# Substitutions in a nanobody against a Dabb family protein

The target, a Dabb family protein from Eubacteriales: MVRHIVLWSLEGNLTKQEKKETAGKIKELLEPIKEKVPGAVKVEVIINELDSSNRDVALISEFTDTEALAAYQVHPDHLAAKEYIGSVAGNRACLDYEY

The starting binder, a 126-residue nanobody: EVQLVESGGGVVQPGGSLRLSCAASGFTFSMGFMFWYRQAAGIERELIASISSRGYIEYVDSVKGRFTISRDNSENTMYLQMNSLRAEDTGLYYCAKLELVPGRPGYGPFGGALVWGQGTLVTVSS

This is the structural model for those sequences.
């Protein structure tokens, strides 16, 4: 099993409501990909609601193996989502691990 | 070096069938994770079917029930059986192989890239 965790900050001078809307669009783009990639087990987007966080959005995802993670990353819907995310988000951090 | 060669394209009537082949070579262990894409004129290349190294399969909705992806690892060949063909299935069909590029910057410790074949043309005349 592989966990793929990504964190972002939303760029610009966005209100709390604008951040929720932008993060919601990221969620709508990423979560359906779970059903389209062989070996994708979990694709969940978390929208920050606490002031203690230093990031605005997280992807929490799980795959059967590293091959399935790589297949997810090259999927056309993921490539389209990545383009949108790159236009609205930055300060990216990524942690991948096997368990 | 991985090389992919598609074959089996041609002209068929609506409702007809074709079987495409993708002969693969130049990899160390196995064919791995493989895909079929298609491209109609004036449209971006579309993923239509995938098969993982473990044999898990996914299709896009437009081909479910009509197309069957399979592979024969002893022949290093992937297949696409296309039944009940429609005019909208006309296009250039590509096979692709997932290559893993460990430690690729910007993608974490695991990265993926696609190696493409040259394509084989399928024409469904209405």
């Amino acid at each position: 099993m592989v966990r793929h965790i990504v964190l972002w900050s939303l760029e610009g001078n966005l209100t709390k409501q604008e951040k929720k809307e932008t993060a919601g669009k990221i969620k709508e783009l990423l979560e359906p990909i779970k059903e389209k990639v062989p070996g994708a087990v979990k694709v969940e987007v978390i929208i920050n609601e606490l002031d203690s966080s230093n990031r605005d959005v997280a992807l929490i995802s799980e795959f059967t193996d590293t091959e399935a993670l790589a297949a997810y990353q090259v999927h056309p819907d993921h490539l389209a989502a990545k383009e949108y995310i790159g236009s609205v988000a930055g300060n990216r951090a990524c942690l991948d691990y096997e368990y | 070096e991985v090389q992919l060669v598609e074959s089996g394209g041609g002209v068929v009537q609506p409702g007809g069938s074709l079987r495409l082949s993708c002969a693969a070579s130049g990899f160390t262990f196995s064919m791995g994770f493989m895909f079929w894409y298609r491209q109609a004129a004036g449209i971006e290349r579309e993923l239509i079917a995938s098969i993982s190294s473990r044999g898990y399969i996914e299709y896009v909705d437009s081909v479910k029930g009509r197309f069957t992806i399979s592979r024969d690892n002893s022949e290093n060949t992937m297949y696409l059986q296309m039944n009940s063909l429609r005019a909208e299935d006309t296009g250039l069909y590509y096979c692709a192989k997932l290559e893993l590029v460990p430690g690729r910057p910007g993608y974490g410790p695991f990265g993926g890239a696609l190696v493409w074949g040259q394509g084989t043309l399928v024409t469904v005349s209405s």

The target's site combines helical residues such as Glu35, Glu67, Ala70, Ala71 and Val74 with loop residues including Pro38, Asp65 and Arg92, and strand residues Cys94 and Asp96. Below, residues belong to the binder unless marked as the target's, and numbering is sequential rather than by an antibody scheme. Nothing here is measured: all structures and binding outcomes are computed.

Each trial modifies the current lead, the best design up to that point.

## 1. E58N

What happens to binding with E58N? It likely goes up. In CDR2, Glu58 rests against target Lys36, Val37 and Pro38. Asn58 gives up the valine contact but hydrogen-bonds to the backbone of target Glu35. A neutral amide plausibly suits this spot better than an acid close to another acid. This variant becomes the current lead.

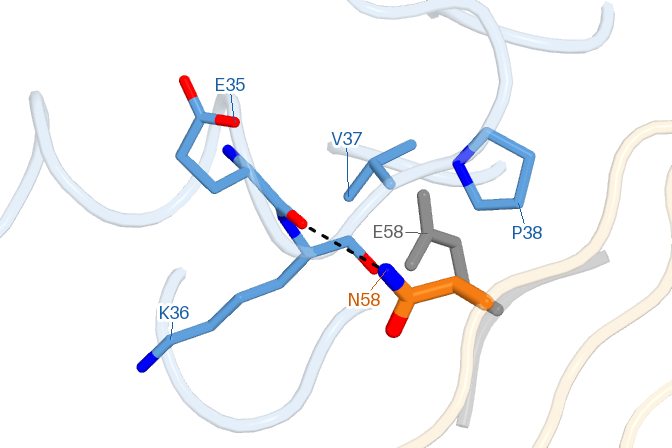
E58N beside target Glu35, Lys36, Val37 and Pro38, with the old side chain gray, the new one orange and the target's residues blue. These views use one predicted model apiece and draw its polar contacts as dashes; the text goes by what most predictions agree on, which may be fewer bonds.

## 2. Y107W+G112F

Is there any binding benefit from Y107W+G112F? None; it is a large predicted liability. In CDR3, Tyr107 grazes target Gln73, Arg92 and Cys94, while Gly112 skims target Ala70, Gln73 and Val74. The variant cannot be placed reliably. A ring replacing glycine may crowd the helix, though either substitution could be responsible.

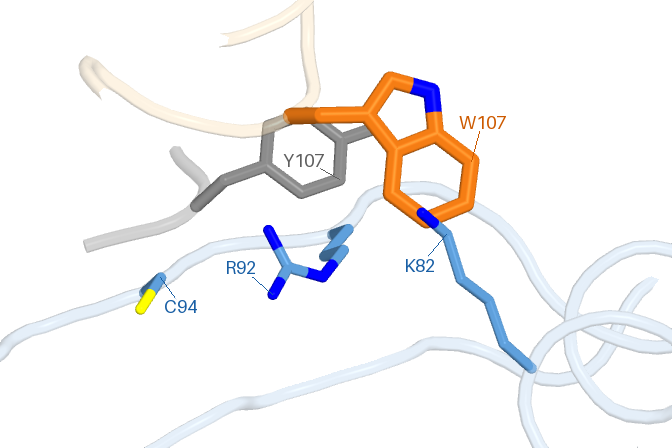
Y107W, overlaid on the earlier pose, with target Lys82, Arg92 and Cys94.

## 3. Y56D+F110Y

Is Y56D+F110Y a tighter or looser binder than the current lead? Much tighter, by prediction. In CDR2, Asp56 settles against target Pro38, which Tyr56 only brushes. Tyr110 in CDR3 meets target Thr66 just as phenylalanine does. These modest changes do not explain so large a gain. Both substitutions carry forward.

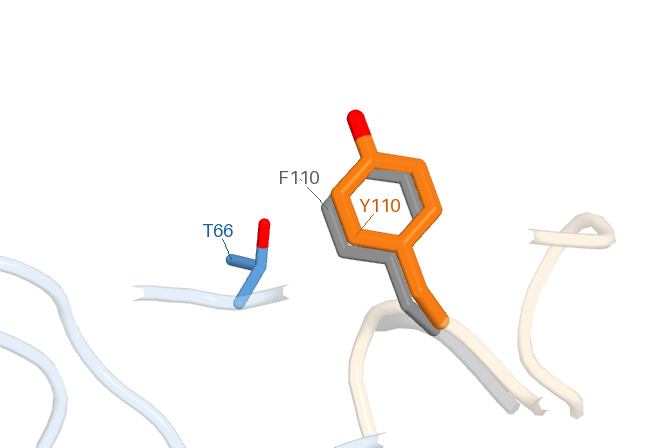
F110Y beside target Thr66.

## 4. L98K+L114I

Does L98K+L114I compromise recognition of the target? Yes, severely in the model. Leu98 in CDR3 covers target Ala70, Ala71 and Val74, and Leu114 just reaches that valine. No dependable complex emerges for the variant. Burying lysine's charge on this nonpolar patch is a likely cost, although it is not tested alone.

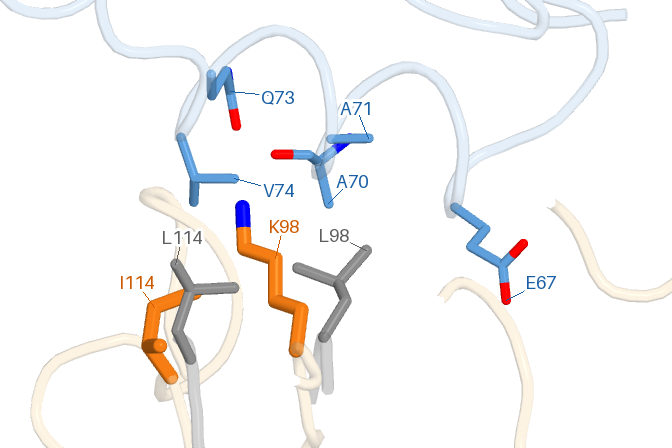
L98K+L114I, overlaid on the earlier pose, with target Glu67, Ala70, Ala71, Gln73 and Val74.

## 5. N58D+Y107R

Does N58D+Y107R leave binding unchanged? No, predicted binding falls sharply, and the pose becomes uncertain. Aspartate lacks the amide hydrogens that Asn58 can offer the backbone of target Glu35. Arginine brings positive charge to where Tyr107 lies against target Arg92. Repulsion is plausible at either position.

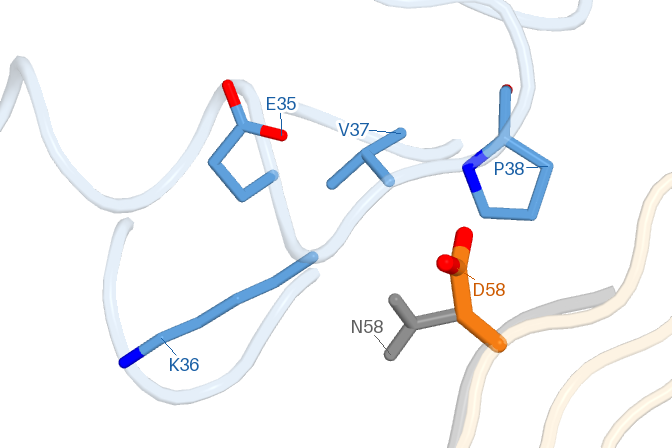
N58D, overlaid on the earlier pose, with target Glu35, Lys36, Val37 and Pro38.

## 6. F33Y+G106E

Is F33Y+G106E better, worse or a tie? Better, as computed. Tyr33 in CDR1 keeps the ring's contacts with target Pro38, Glu67 and Ala71 and adds a hydrogen bond to that proline's backbone. Glu106 in CDR3 retains glycine's backbone bond to target Arg92, while Ser53 loses its backbone bond to target Glu67. The new hydroxyl is an attractive explanation, but the credit belongs to the pair, and both join the current lead.

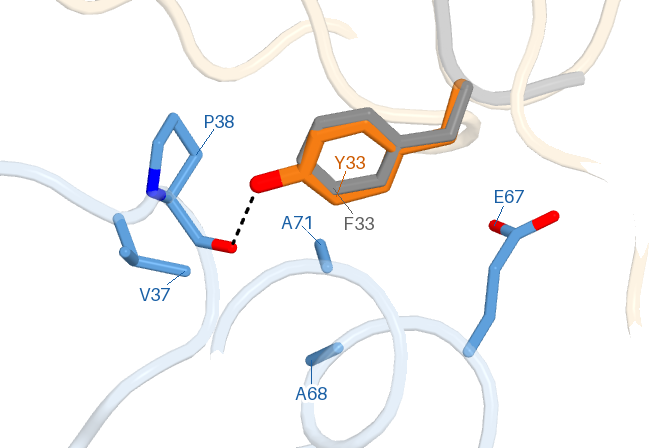
F33Y among target Val37, Pro38, Glu67, Ala68 and Ala71.

## 7. L98D+L100V

What happens to binding with L98D+L100V? It likely drops steeply. Leu98 sits against target Glu67, Ala70, Ala71 and Val74, with Leu100 lightly touching the same helix. The variant has no trustworthy pose. Aspartate would put an acid on a mostly nonpolar surface beside a glutamate, which probably matters more than shortening Leu100.

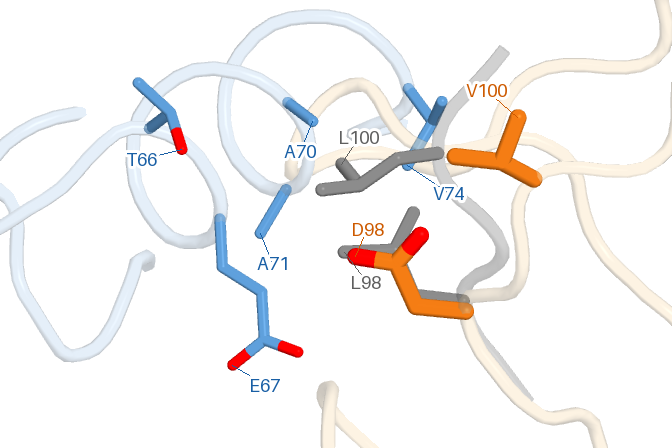
L98D+L100V, overlaid on the earlier pose, with target Thr66, Glu67, Ala70, Ala71 and Val74.

## 8. G32N

Does G32N bring any benefit? None; it is expected to harm binding greatly. This CDR1 position only grazes target Glu67 before and after. Elsewhere, Tyr33 gains a backbone bond to target Glu67 and Asp56 closes on target Pro38, but Glu106 loses its bond to target Arg92. The contacts leave the penalty unexplained; the loop may need glycine's conformational freedom.

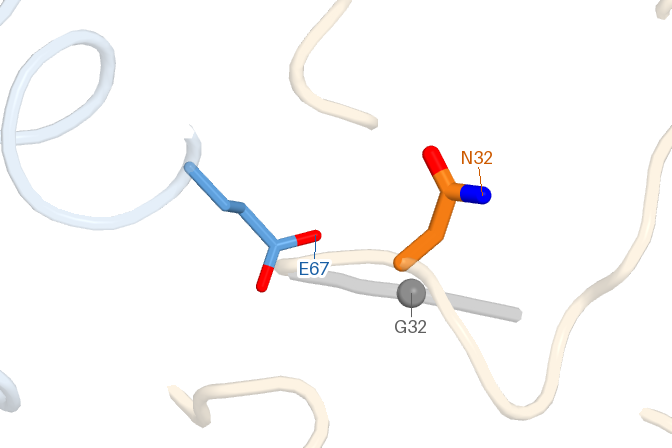
G32N beside target Glu67.

## 9. L100F

Does L100F bind more tightly or more loosely than the current lead? Far more loosely, the model predicts. Phe100 presses on target Thr66, Glu67 and Ala70, which leucine scarcely reaches. Tyr37, Ser53 and Asp56 also gain contacts, while Glu106 loses its bond to target Arg92. More contact need not mean a better fit, and the ring may be too bulky here.

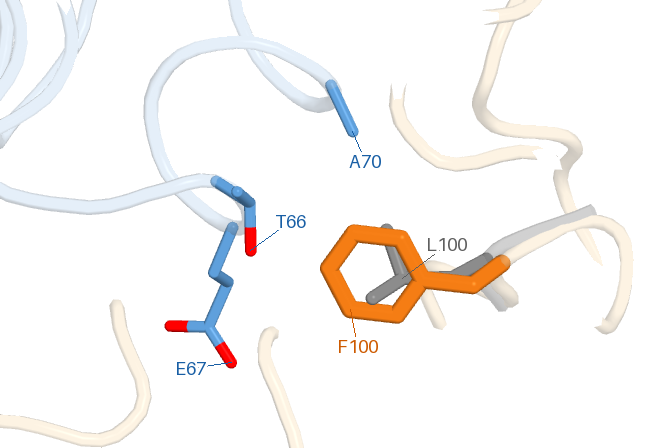
L100F beside target Thr66, Glu67 and Ala70.

## 10. D56L+E106G

Does D56L+E106G compromise recognition? Yes, predicted recognition suffers. Leu56 lies more fully against target Pro38 than Asp56 now does, but Gly106 lacks the backbone bond to target Arg92. Glycine makes that bond in an earlier design, so its loss may depend on context. Removing either acid could account for the decline.

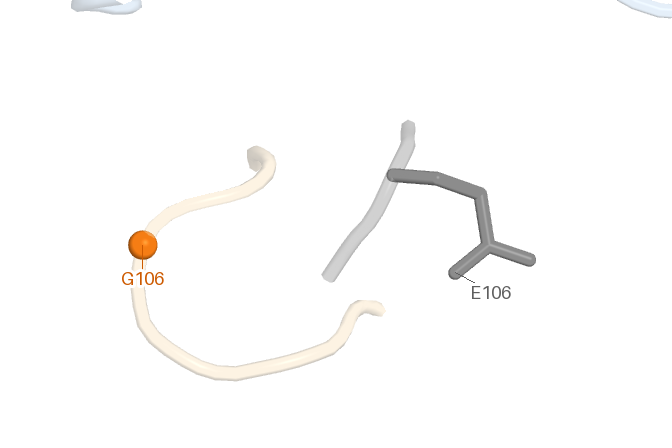
E106G, with the old binder overlaid on the new pose and no target residue near enough to draw.

## 11. P109G+Y110Q

Does P109G+Y110Q leave binding unchanged? No, modelled binding goes up. Pro109 rests on target Asp96 and Tyr110 on target Thr66. Their replacements make only glancing contact, both with target Gln73 and the glycine also with target Cys94 and Asp96. Glu106 loses its bond to target Arg92 as well. Contacts do not explain the gain, though CDR3 may sit with less strain. The pair carries forward.

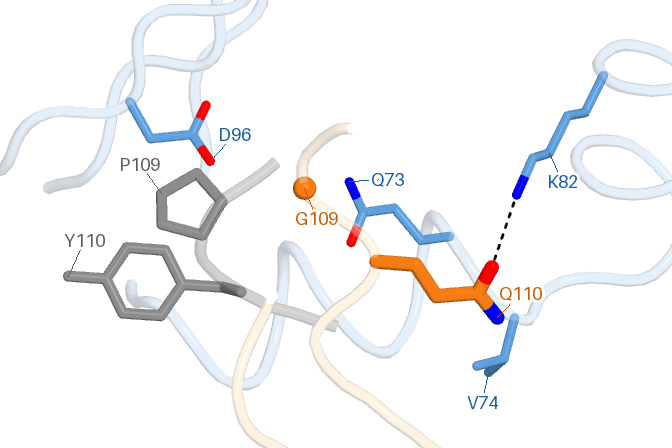
P109G+Y110Q, with the old binder overlaid on the new pose, near target Gln73, Val74, Lys82 and Asp96.

## 12. N58W+G108A

Is N58W+G108A better, worse or a tie? Roughly a tie in the prediction. Trp58 keeps contact with target Lys36 and Pro38 but forfeits the bond to target Glu35. Ala108 brushes target Arg92, as glycine does, and also target Cys94 and Asp96. The large ring or the added methyl may offset the missing bond. The current lead stays.

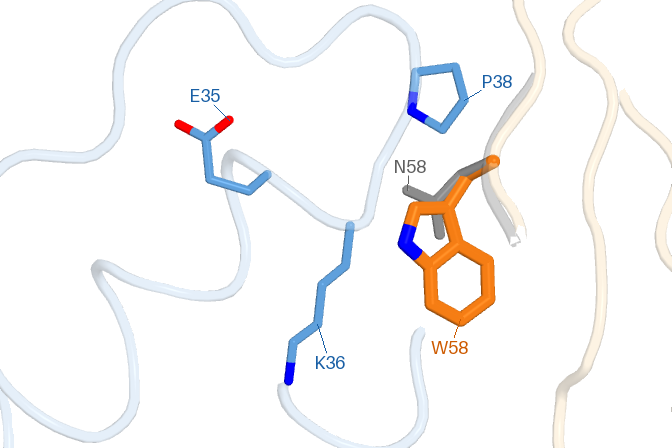
N58W beside target Glu35, Lys36 and Pro38.

## 13. R54N+N58E

What happens to binding with R54N+N58E? It likely falls a long way. Arg54 in CDR2 forms a salt bridge with target Asp65 and hydrogen-bonds to the backbone of target Thr64; the shorter, neutral Asn54 holds no stable contact. Glu58 trades asparagine's contacts for a salt bridge with target Lys82, apparently poor compensation. Trial 1 already disfavors Glu58, so arginine's share remains uncertain.

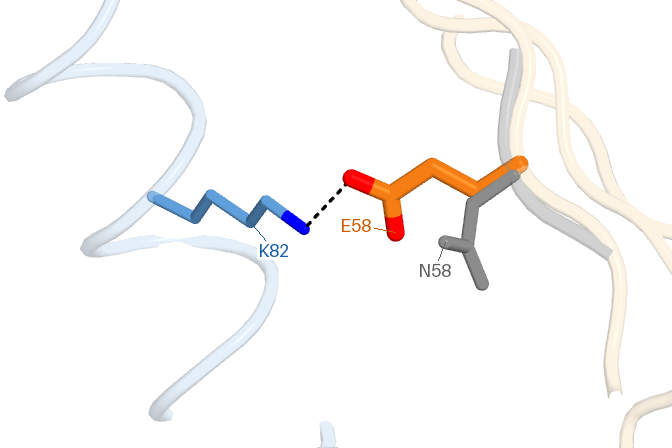
N58E, with the old binder overlaid on the new pose, near target Lys82.

## 14. N58S+G111D

Is there any benefit from N58S+G111D? None; it is a predicted liability. Ser58 bonds to the backbone of target Lys36 instead of target Glu35 and stays against target Pro38. Asp111, like glycine, skims target Ala70 and Gln73, while Tyr107 gains packing against target Arg92. Serine's shorter reach or aspartate's unpaired charge could be the cost.

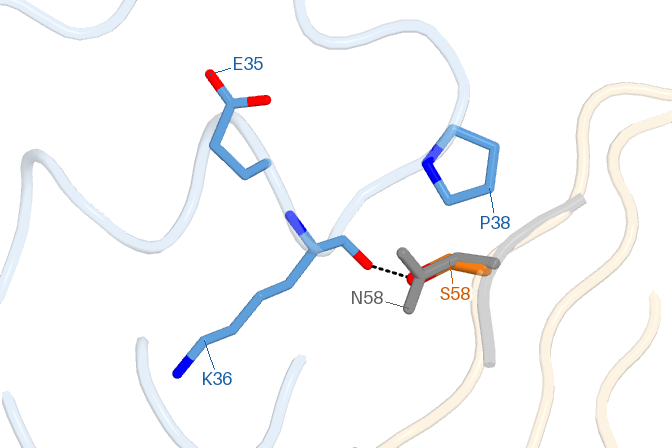
N58S beside target Glu35, Lys36 and Pro38.

## 15. Y33F+Q110Y

Is Y33F+Q110Y tighter or looser than the current lead? Looser, as modelled. Phe33 preserves the ring contacts but cannot hydrogen-bond to the backbone of target Pro38. Tyr110 regains target Thr66, and Ser53 recovers its backbone bond to target Glu67. Together with trial 6, this suggests the Tyr33 hydroxyl matters, though neither trial isolates it.

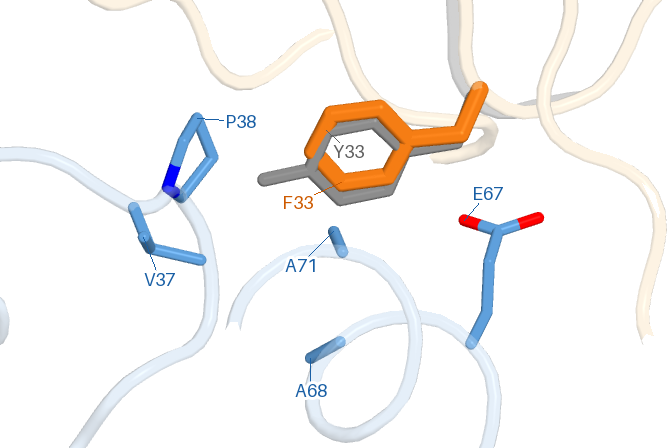
Y33F among target Val37, Pro38, Glu67, Ala68 and Ala71.

## 16. Q110P+G111N

Does Q110P+G111N compromise recognition? No, predicted recognition is about the same. Pro110 stays at the fringe, like glutamine. Asn111 hydrogen-bonds to target Gln73 through both backbone and side chain, where glycine hardly makes contact. These bonds may merely replace bonds to water. The current lead is retained.

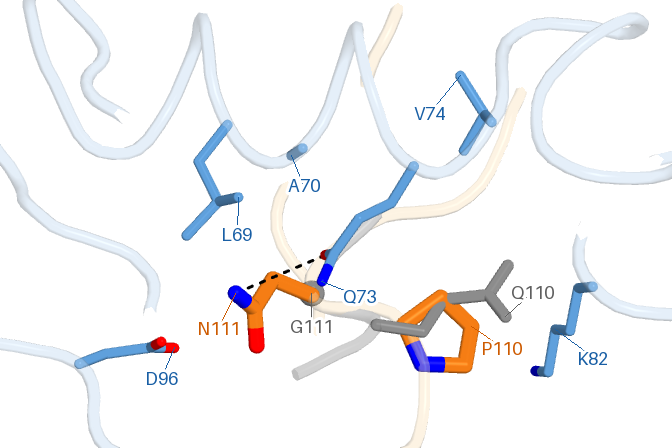
Q110P+G111N with target Leu69, Ala70, Gln73, Val74, Lys82 and Asp96.

## 17. Y33K+Y107W

Does Y33K+Y107W leave binding unchanged? No, computed binding drops greatly. Lys33 makes a backbone bond to target Glu67 but loses tyrosine's hold on target Pro38. Trp107 lacks the backbone bond that Tyr107 makes to target Arg92. The binder shifts, separating Leu47 from target His75 and breaking the links from Arg54 to target Asp65 and Asn58 to target Glu35. Either tyrosine may help set the binder's orientation.

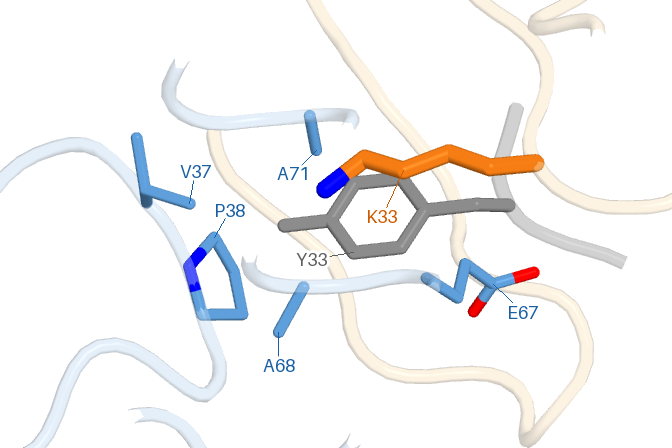
Y33K among target Val37, Pro38, Glu67, Ala68 and Ala71.

## 18. Q110F+G112A

Is Q110F+G112A better, worse or a tie? Much worse, by prediction. Light contacts become closer ones: Phe110 meets target Thr66 and Ala70, and both Ala112 and Leu100 press on that alanine. Even a methyl at position 112 may crowd the helix, although phenylalanine could share the blame.

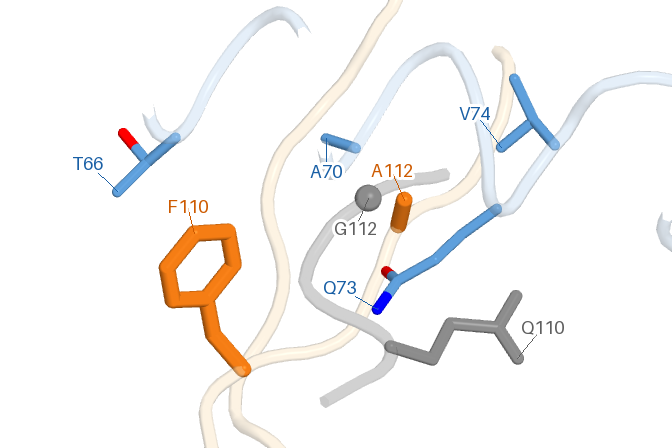
Q110F+G112A, with the old binder overlaid on the new pose, near target Thr66, Ala70, Gln73 and Val74.

## 19. G108S+G112I

What happens to binding with G108S+G112I? It likely goes down sharply. Ser108 grazes target Arg92 much as glycine does. Ile112 pushes against target Ala70, Gln73 and Val74, where Gly112 only skims the surface. Every variant replacing Gly112 fares badly, suggesting little room there, though each carries another substitution.

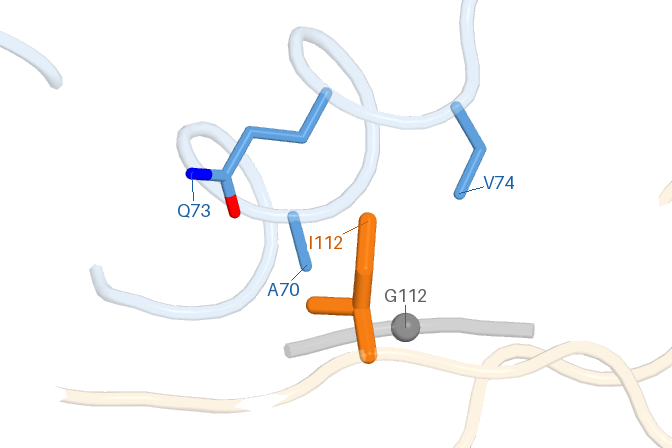
G112I beside target Ala70, Gln73 and Val74.

## The resulting design

The best design overall comes from trial 11: EVQLVESGGGVVQPGGSLRLSCAASGFTFSMGYMFWYRQAAGIERELIASISSRGDINYVDSVKGRFTISRDNSENTMYLQMNSLRAEDTGLYYCAKLELVPGRPEYGGQGGALVWGQGTLVTVSS

It differs from the start by F33Y+Y56D+E58N+G106E+P109G+F110Q and is predicted to bind far better, with a confidently modelled interface.

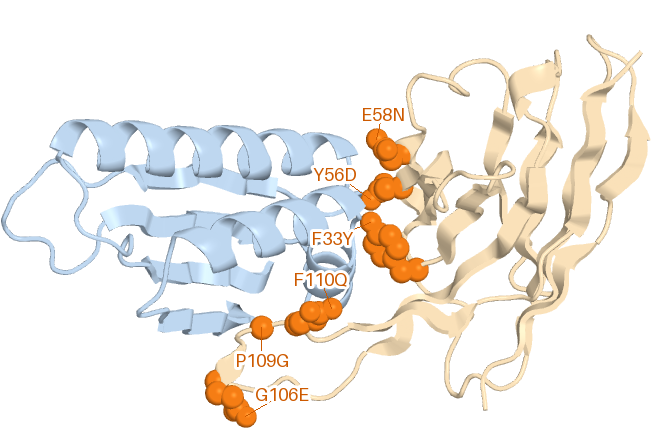
The whole final complex, with the target pale blue, the binder pale orange and side chains that differ from the start as orange spheres.

## What this target wants from a binder

The predictions favor a nonpolar center, with Leu98 covering target Ala70, Ala71 and Val74. Leu114 adjoins that valine, and framework Leu47 meets target His75 and Pro76.

Around this center they favor well-placed polar groups. Tyr33 offers a ring and a hydroxyl to target Pro38, Arg54 pairs its charge with target Asp65, and Ser53 hydrogen-bonds to target Glu67. Neutral Asn58 reaches the backbone of target Glu35, although a variant with tryptophan there ties. Tyr107 engages target Arg92 through its own backbone. Asp56, Glu106, Gly109 and Gln110 arrive in favorable pairs, with their individual roles unresolved.

The predictions argue against charge at position 98, lysine at 33, an acid at 58 and anything larger than glycine at 112, mostly on the evidence of paired substitutions. Asn32 and Phe100 each carry a large predicted penalty alone. Along the target's helix around Ala70, added bulk repeatedly brings more contact but weaker predicted binding.